Designing a nanobody against an HPt domain-containing protein

The target is an HPt domain-containing protein from Bacteroidota, possibly a single domain of it: MNADGKMTYIDLTNLKAISRDDSARMHKYLVQFEHLIPERTHQLEKALTDQNRLRIRQILHKMSPQLQFFGIQNIMVTVQRLEFEYETMSLLELEQLVNEIIVKLQGALFEVSEYIRLHFK

The starting binder is a nanobody, numbered sequentially along its chain: AVQLQASGGGFVQPGGSLRLSCAASGFTFSSYAMGWFRQAPGKEREFVSAITSSGGSTYYADSVKGRFTISRDNSKNTVYLQMNSLRAEDTATYYCAAHGKDTSTGESQLYWGQGTQVTVSS

Predicted complex (target, then binder):
């Protein structure tokens, strides 16, 4: 396994820029994001199960700044579409887009954890 | 020492089935989320499926949803991936991973298995 291999889901370019090459600051942001992902995934799952479209939008809106910093695999296109169209989407399409977001968050979670292990342990 | 031992790979024809297992030791399995990733030659490693520590939630990449089922047995410290309706595109090395928190430090821990080869070919 190439632990330093290419990351599929995250791109840390923006995070490095806002960290201004301060290793401790970057570590703090990575740990905070890693902690955030499971909570937001759970919240999204529950909101989807409840068919609560407004709540899905609210969760994604709250996440949006962090998602932008971590460069996750074009996730912002999907998030923006949900934010603008959540009331009119079919239930099938809503489920597909929320699942796409969750999958990308799961991939990002494992990649952030791997990055922390390799660079800050 | 932490070990994640993946097994169950092999050669199978399109439309066939395989069941992967990943046996874990050296950590508190029931406290960790488990995942499967795969990597084909010349391609990036990609997420396949994950299951929460309690088993209450499962997640699937769109390419495998409806065909693959993840499950876990905490009494056997094992996570499984049932793979049905296999396609040539599923050919890859499949890796299990465990993600959780170290109880002594509170920091995230991530462990990877060595992988098992799945080859789908006519």
């Amino acid at each position: 396994m190439n632990a330093d291999g290419k990351m599929t889901y995250i791109d840390l370019t923006n995070l490095k820029a806002i960290s201004r090459d301060d290793s401790a600051r970057m570590h703090k942001y990575l740990v905070q994001f890693e902690h955030l992902i499971p909570e937001r995934t759970h919240q999204l799952e529950k909101a989807l199960t409840d068919q609560n479209r407004l709540r899905i939008r609210q969760i994604l809106h709250k996440m949006s700044p962090q998602l932008q910093f971590f460069g996750i695999q074009n996730i912002m296109v999907t998030v923006q579409r949900l934010e603008f169209e959540y009331e009119t989407m079919s239930l099938l399409e809503l489920e597909q887009l929320v699942n796409e977001i969750i999958v990308k968050l799961q991939g990002a979670l494992f990649e952030v954890s791997e990055y922390i292990r390799l660079h800050f342990k | 020492a932490v070990q994640l031992q993946a097994s169950g790979g092999g050669f199978v024809q399109p439309g066939g089935s395989l069941r992967l297992s990943c046996a874990a030791s050296g950590f508190t399995f029931s406290s960790y989320a488990m995942g499967w990733f795969r990597q084909a030659p010349g391609k990036e490693r990609e997420f396949v499926s994950a299951i929460t520590s309690s088993g209450g939630s499962t997640y699937y990449a769109d390419s495998v949803k409806g065909r693959f089922t993840i499950s876990r047995d905490n009494s056997k410290n094992t996570v499984y991936l049932q793979m049905n309706s296999l396609r040539a595109e599923d050919t890859a090395t499949y890796y299990c991973a465990a993600h959780g928190k170290d109880t002594s430090t509170g920091e995230s821990q991530l462990y990877w298995g060595q992988g098992t080869q799945v080859t789908v070919s006519s």

The structures here are computed rather than measured, so every effect on binding is a prediction too.

We begin with histidine in place of the binder's Tyr59. This CDR2 tyrosine lies against the target's Thr41, Glu45, Ile102 and Gln106, and hydrogen-bonds to Glu45. Would the modelled binder hold on more firmly?

Prediction: No, far less firmly. No reliable binding arrangement emerges. The smaller ring probably cannot both cover that patch and reach Glu45. The starting design remains the reference, our best so far.

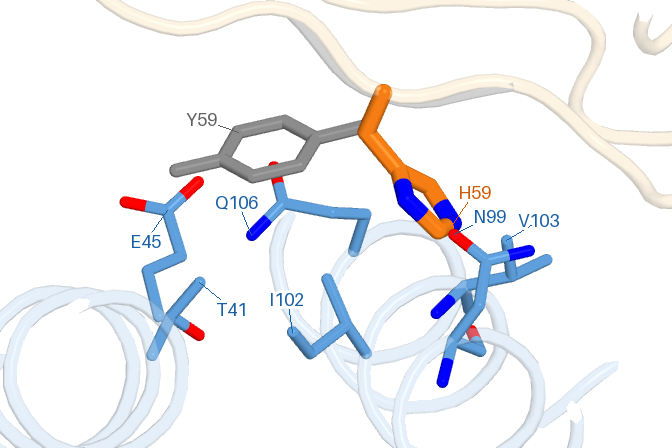
Histidine replacing Tyr59, overlaid on the earlier pose, with the old side chain gray, the new one orange and target residues such as Glu45 and Ile102 blue. Here and below, any dashes link polar atoms that lie close in one sampled model; a bond that most other predictions lack is treated as absent in the text.

The binder's Ser57, also in CDR2, hydrogen-bonds to the same target Glu45. True or false: arginine in place of Ser57 would cost predicted binding.

Prediction: True, much is lost, and the binder's placement becomes uncertain. Arginine looks like a natural partner for glutamate, but it may be too long for a spot that serine already reaches.

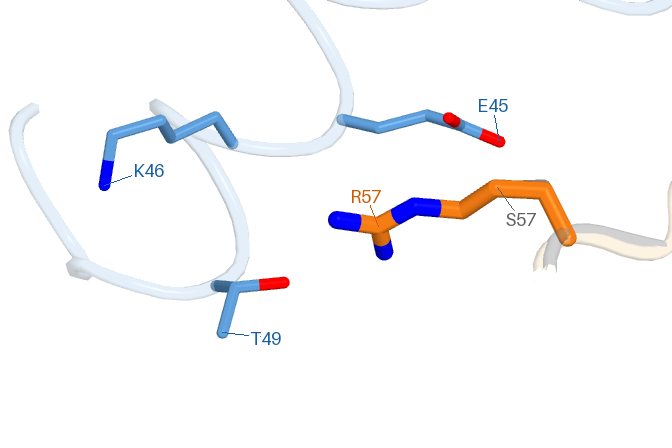
Arginine replacing Ser57, overlaid on the earlier pose near target Glu45, Lys46 and Thr49.

Now take threonine in place of Gly35, a CDR1 residue that grazes target Phe110, together with isoleucine in place of Ser57, the partner of target Glu45. Should we expect worse binding than the reference?

Prediction: Yes, far worse, with no dependable pose. Isoleucine cannot make serine's hydrogen bond, and threonine may crowd its surroundings, but either mutation could be responsible.

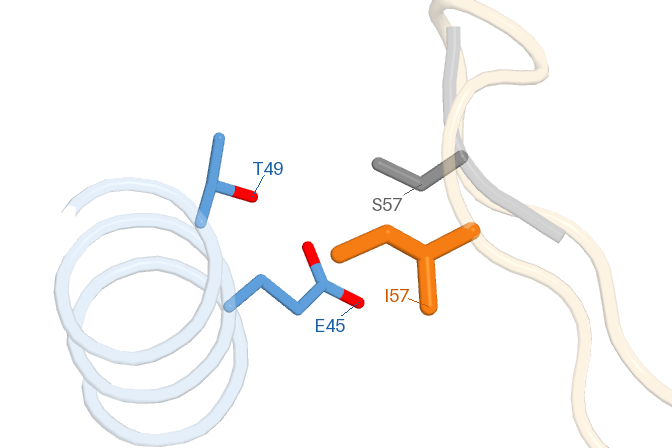
Isoleucine replacing Ser57, near target Glu45 and Thr49.

Consider lysine in place of Tyr59, exchanging the ring that rests on target Glu45 and Ile102 for a flexible, positively charged chain. In which direction, if any, does predicted binding move?

Prediction: Steeply downward, and the complex is poorly defined. A possible salt bridge to Glu45 seems no substitute for tyrosine's broad packing surface.

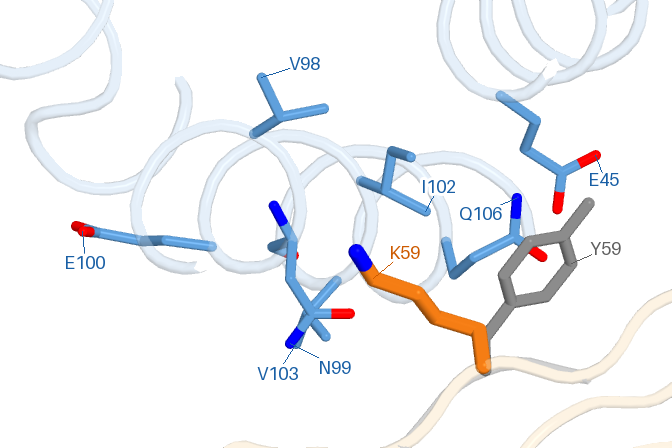
Lysine replacing Tyr59, overlaid on the earlier pose near target Glu45, Asn99, Ile102 and Gln106.

Ala50, in the binder's CDR2, only brushes target Gln106. With asparagine in place of Ala50, will the target be bound less tightly in the model?

Prediction: Yes, less tightly. There is no trustworthy pose to inspect, though a larger, polar group may be hard to accommodate here.

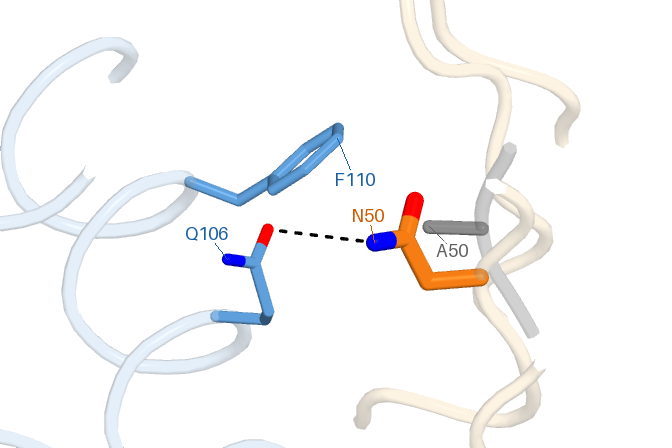
Asparagine replacing Ala50, near target Gln106 and Phe110.

In CDR3, Ser108 hydrogen-bonds to target Glu34 and, through its backbone, to target Lys121. With aspartate in place of Ser108, would you expect a firmer hold?

Prediction: No, a much weaker one, without a settled arrangement. Putting a negative charge beside Glu34 plausibly turns a hydrogen bond into repulsion.

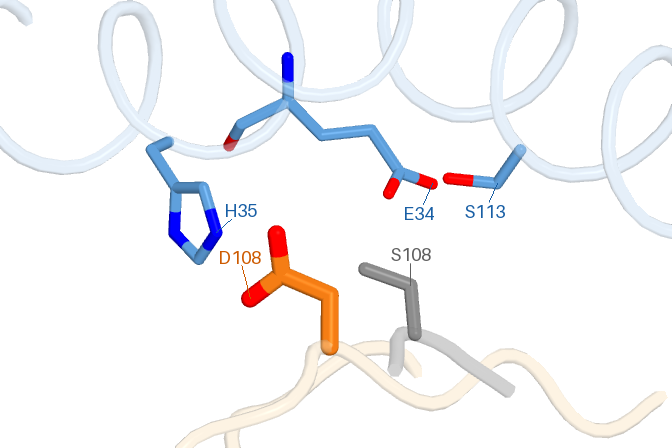
Aspartate replacing Ser108, near target Glu34, His35 and Ser113.

Next door in CDR3, Glu107 forms a salt bridge with target Lys121. True or false: threonine in place of Glu107 would sacrifice some computed binding.

Prediction: True, binding is lost, and the pose becomes doubtful. Threonine removes the charge, but it is also shorter and branches close to the backbone, and this round cannot separate those effects.

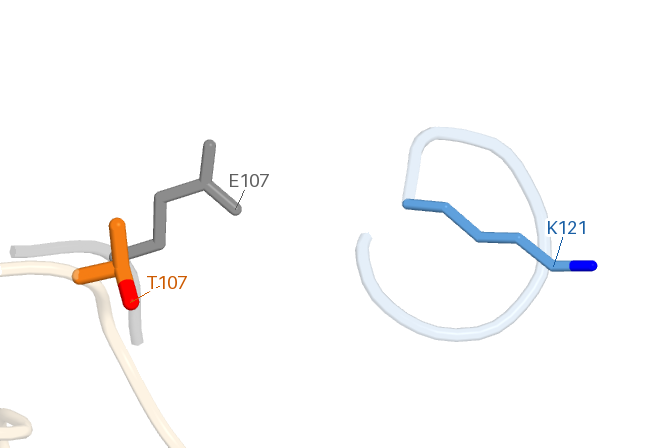
Threonine replacing Glu107, near target Lys121.

Suppose we have threonine in place of Tyr59, keeping a hydroxyl but removing the ring that spans target Thr41, Glu45, Ile102 and Gln106. Is this variant expected to bind worse than the reference?

Prediction: Yes, far worse, and it finds no convincing position on the target. A hydroxyl on so short a side chain probably falls short of Glu45 and leaves the patch uncovered.

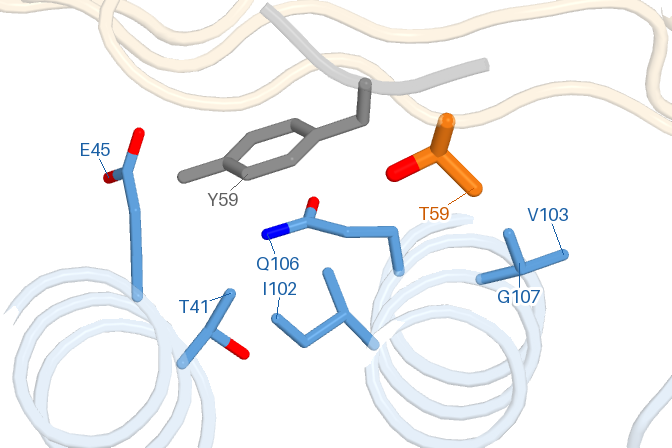
Threonine replacing Tyr59, near target Thr41, Glu45, Ile102 and Gln106.

Lys101 in CDR3 makes only glancing contact with target His35. For threonine in place of Lys101, which way, if any, does modelled binding shift?

Prediction: No real shift. Thr101 has no consistent target partner. Elsewhere, binder His99 gains packing against target Glu34, while binder Glu44 loses its packing against target Thr8. Position 101 appears peripheral, and the starting design stays the reference.

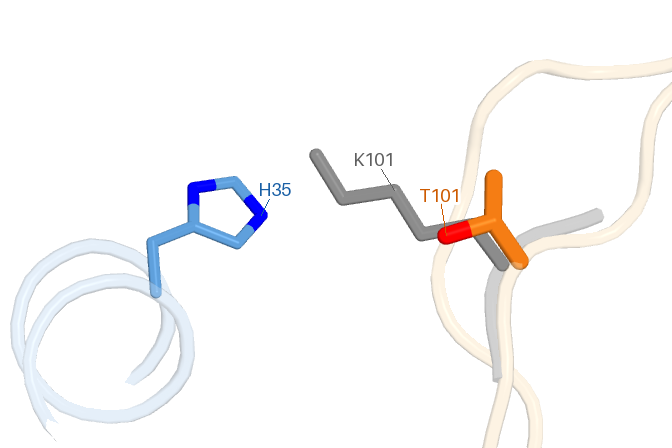
Threonine replacing Lys101, near target His35.

This round pairs asparagine in place of Ser57 with leucine in place of Tyr59. Both original residues hydrogen-bond to target Glu45, and the tyrosine adds its packing. Will predicted binding be less tight?

Prediction: Yes, far less tight, with no clear pose. Leucine lacks the flat ring and hydroxyl, and asparagine changes the hydrogen-bonding geometry, though their shares in the loss are unknown.

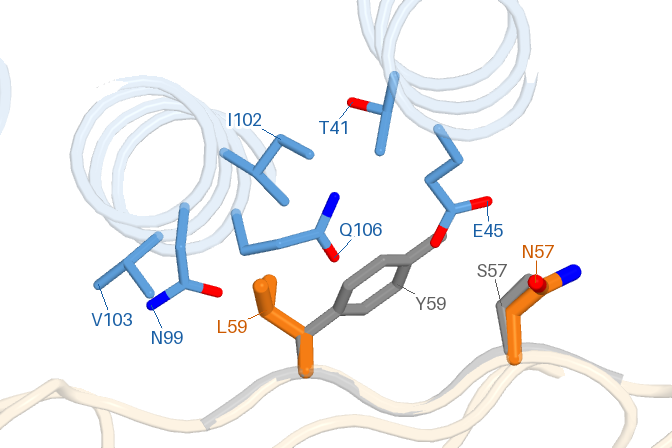
Leucine replacing Tyr59 and asparagine replacing Ser57, overlaid on the earlier pose near target Thr41, Glu45 and Ile102.

Take aspartate in place of Ser108, the partner of target Glu34 and Lys121, plus arginine in place of Gln109, a CDR3 residue that skims Lys121. Would the modelled grip be firmer?

Prediction: No, far weaker, and the binder cannot be placed with confidence. Aspartate alone also fares badly, so a neighbouring positive charge apparently does not rescue it.

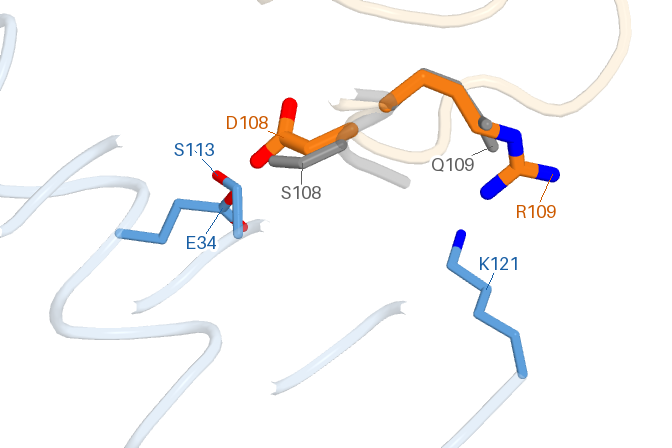
Aspartate replacing Ser108 and arginine replacing Gln109, overlaid on the earlier pose near target Glu34, Ser113 and Lys121.

Now put glutamine in place of Glu107, which salt-bridges to target Lys121, and serine in place of Gln109, which lightly touches that lysine. True or false: the pair would cost predicted binding.

Prediction: False; it gains binding and becomes the reference. Neither new residue holds a steady target contact, but the binder's framework Trp112 gains a hydrogen bond to target Glu114. The loop may settle differently, though neither mutation can take sole credit. The salt bridge seems dispensable here, so threonine's earlier loss at 107 may reflect its shape.

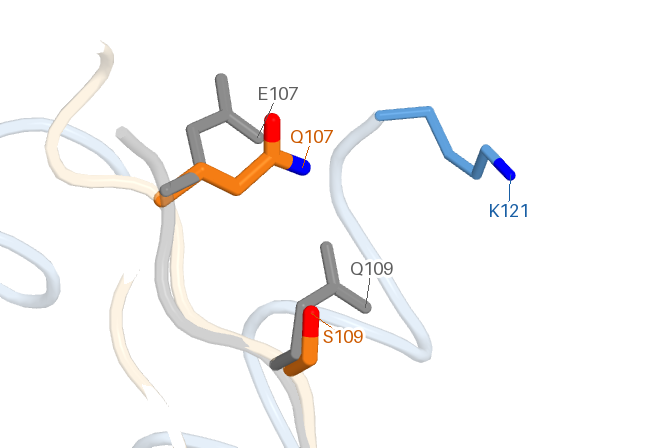
Glutamine replacing Glu107 and serine replacing Gln109, near target Lys121.

His99 in CDR3 hydrogen-bonds to the target's Glu34 and Ser113 and rests against its Leu109 and Phe110. With arginine in place of His99, should we expect worse binding than the new reference?

Prediction: No, it should bind better, and the mutation is kept. Arg99 lies against Leu109, Phe110 and Ser113 without histidine's hydrogen bonds, while binder Ser108 gains contact with target Ile116. No salt bridge appears, so the benefit may come from arginine's long chain packing along the helix.

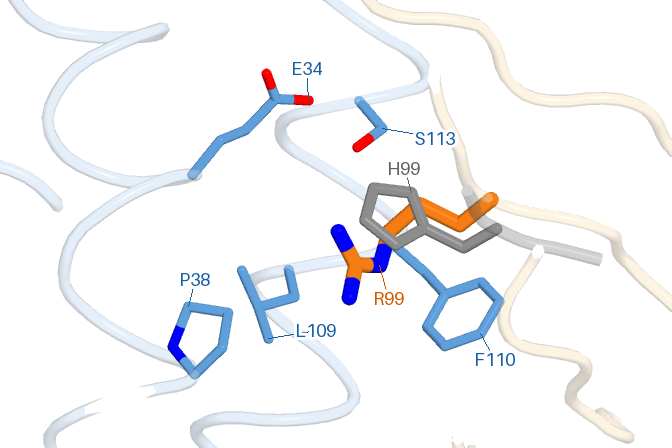
Arginine replacing His99, near target Glu34, Leu109, Phe110 and Ser113.

The binder's Ser108 now hydrogen-bonds to target Glu34 and nestles against target Ile116. With tyrosine in place of Ser108, what direction, if any, does computed binding take?

Prediction: Downward, so serine stays. Tyr108 leans on target Glu34 and His35 but gives up both the hydrogen bond and the Ile116 contact. A new hydrogen bond from binder Arg99 to target Ser113 apparently does not make up the difference.

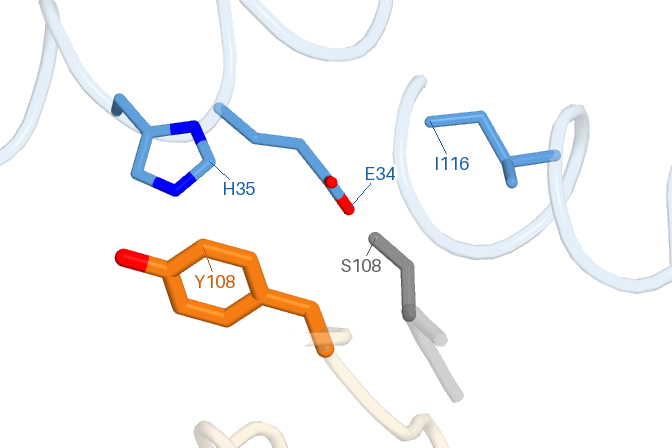
Tyrosine replacing Ser108, near target Glu34, His35 and Ile116.

Combine histidine in place of Arg99, which lies along target Leu109, Phe110 and Ser113, with glutamine in place of Ser108, which meets target Glu34 and Ile116. Will the target be held less tightly in the model?

Prediction: Yes, far less tightly, with no credible pose, and the reference stands. Restoring histidine presumably surrenders the earlier gain. Since the same design with His99 and Ser108 does have a defined pose, glutamine probably adds harm of its own, perhaps through its length.

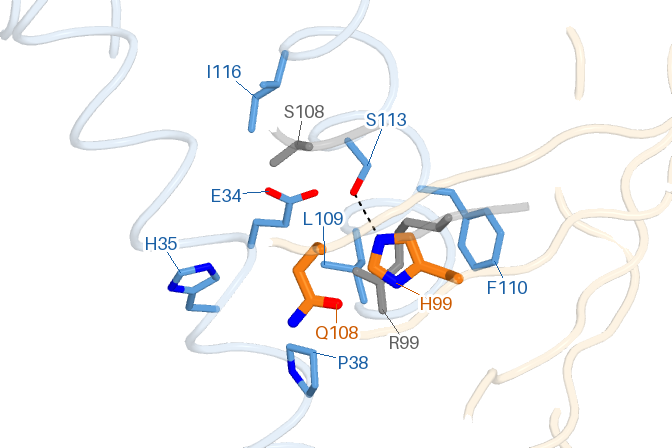
Histidine replacing Arg99 and glutamine replacing Ser108, near target Glu34, Phe110, Ser113 and Ile116.

Leu110 in CDR3 presses against the target's Phe110, Ser113 and Glu114. With alanine in place of Leu110, would the binder be expected to hold on more firmly?

Prediction: Yes, more firmly, and this becomes the reference. Ala110 loses contact with Phe110 but keeps Ser113 and Glu114, and its backbone hydrogen-bonds to target Arg117. Binder Phe37 now touches target Gly107, while binder Gln107 meets target Ile116 and hydrogen-bonds to the backbone of target Phe120. The smaller side chain may let the loop sit closer to the helix.

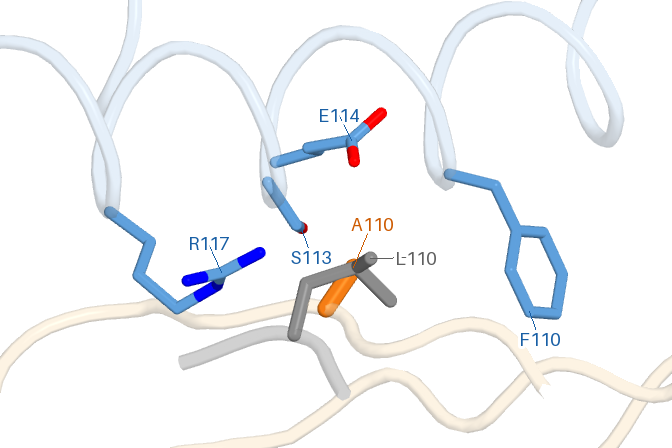
Alanine replacing Leu110, near target Phe110, Ser113, Glu114 and Arg117.

The best design overall carries Arg99, Gln107, Ser109 and Ala110, all in CDR3. It is predicted to bind far better than the start, with a confidently modelled interface. Its sequence is: AVQLQASGGGFVQPGGSLRLSCAASGFTFSSYAMGWFRQAPGKEREFVSAITSSGGSTYYADSVKGRFTISRDNSKNTVYLQMNSLRAEDTATYYCAARGKDTSTGQSSAYWGQGTQVTVSS

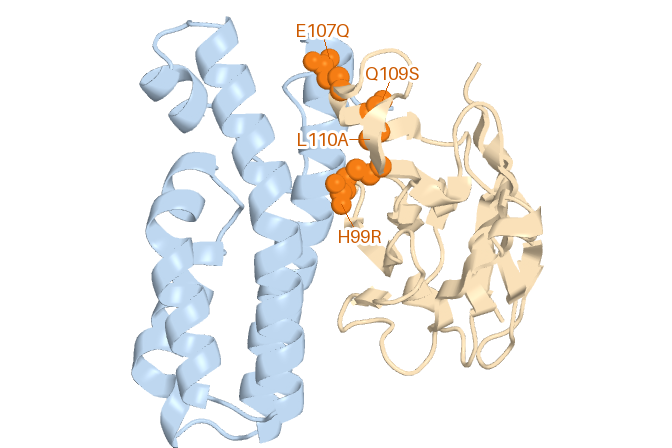
The whole final complex, with the target pale blue, the binder pale orange and the side chains that differ from the start as orange spheres.

So what does this target want from a binder? In CDR2, the predictions favor keeping Tyr59 and Ser57: an aromatic ring across target Thr41, Ile102 and Gln106, and two hydroxyls within reach of target Glu45. The framework contributes too, although these rounds do not test it. Binder Phe47 rests on target Tyr9, Val103 and Gln106, while binder Phe37 and Trp112 both meet target Phe110.

In CDR3, the predictions favor a long arginine at 99 to lie along target Leu109, Phe110 and Ser113, a small serine at 108 to hydrogen-bond with target Glu34, and a compact alanine at 110, whose backbone reaches target Arg117. Glutamine at 107 and serine at 109 are supported as a pair.

They argue against replacing the binder's Tyr59 or Ser57, putting bulk or negative charge at 108, and using asparagine at 50 or threonine at 107. Nor do they reward a positive charge at 57 or 59 merely because a target glutamate is nearby. On this surface, fit appears to count for more than matching charges.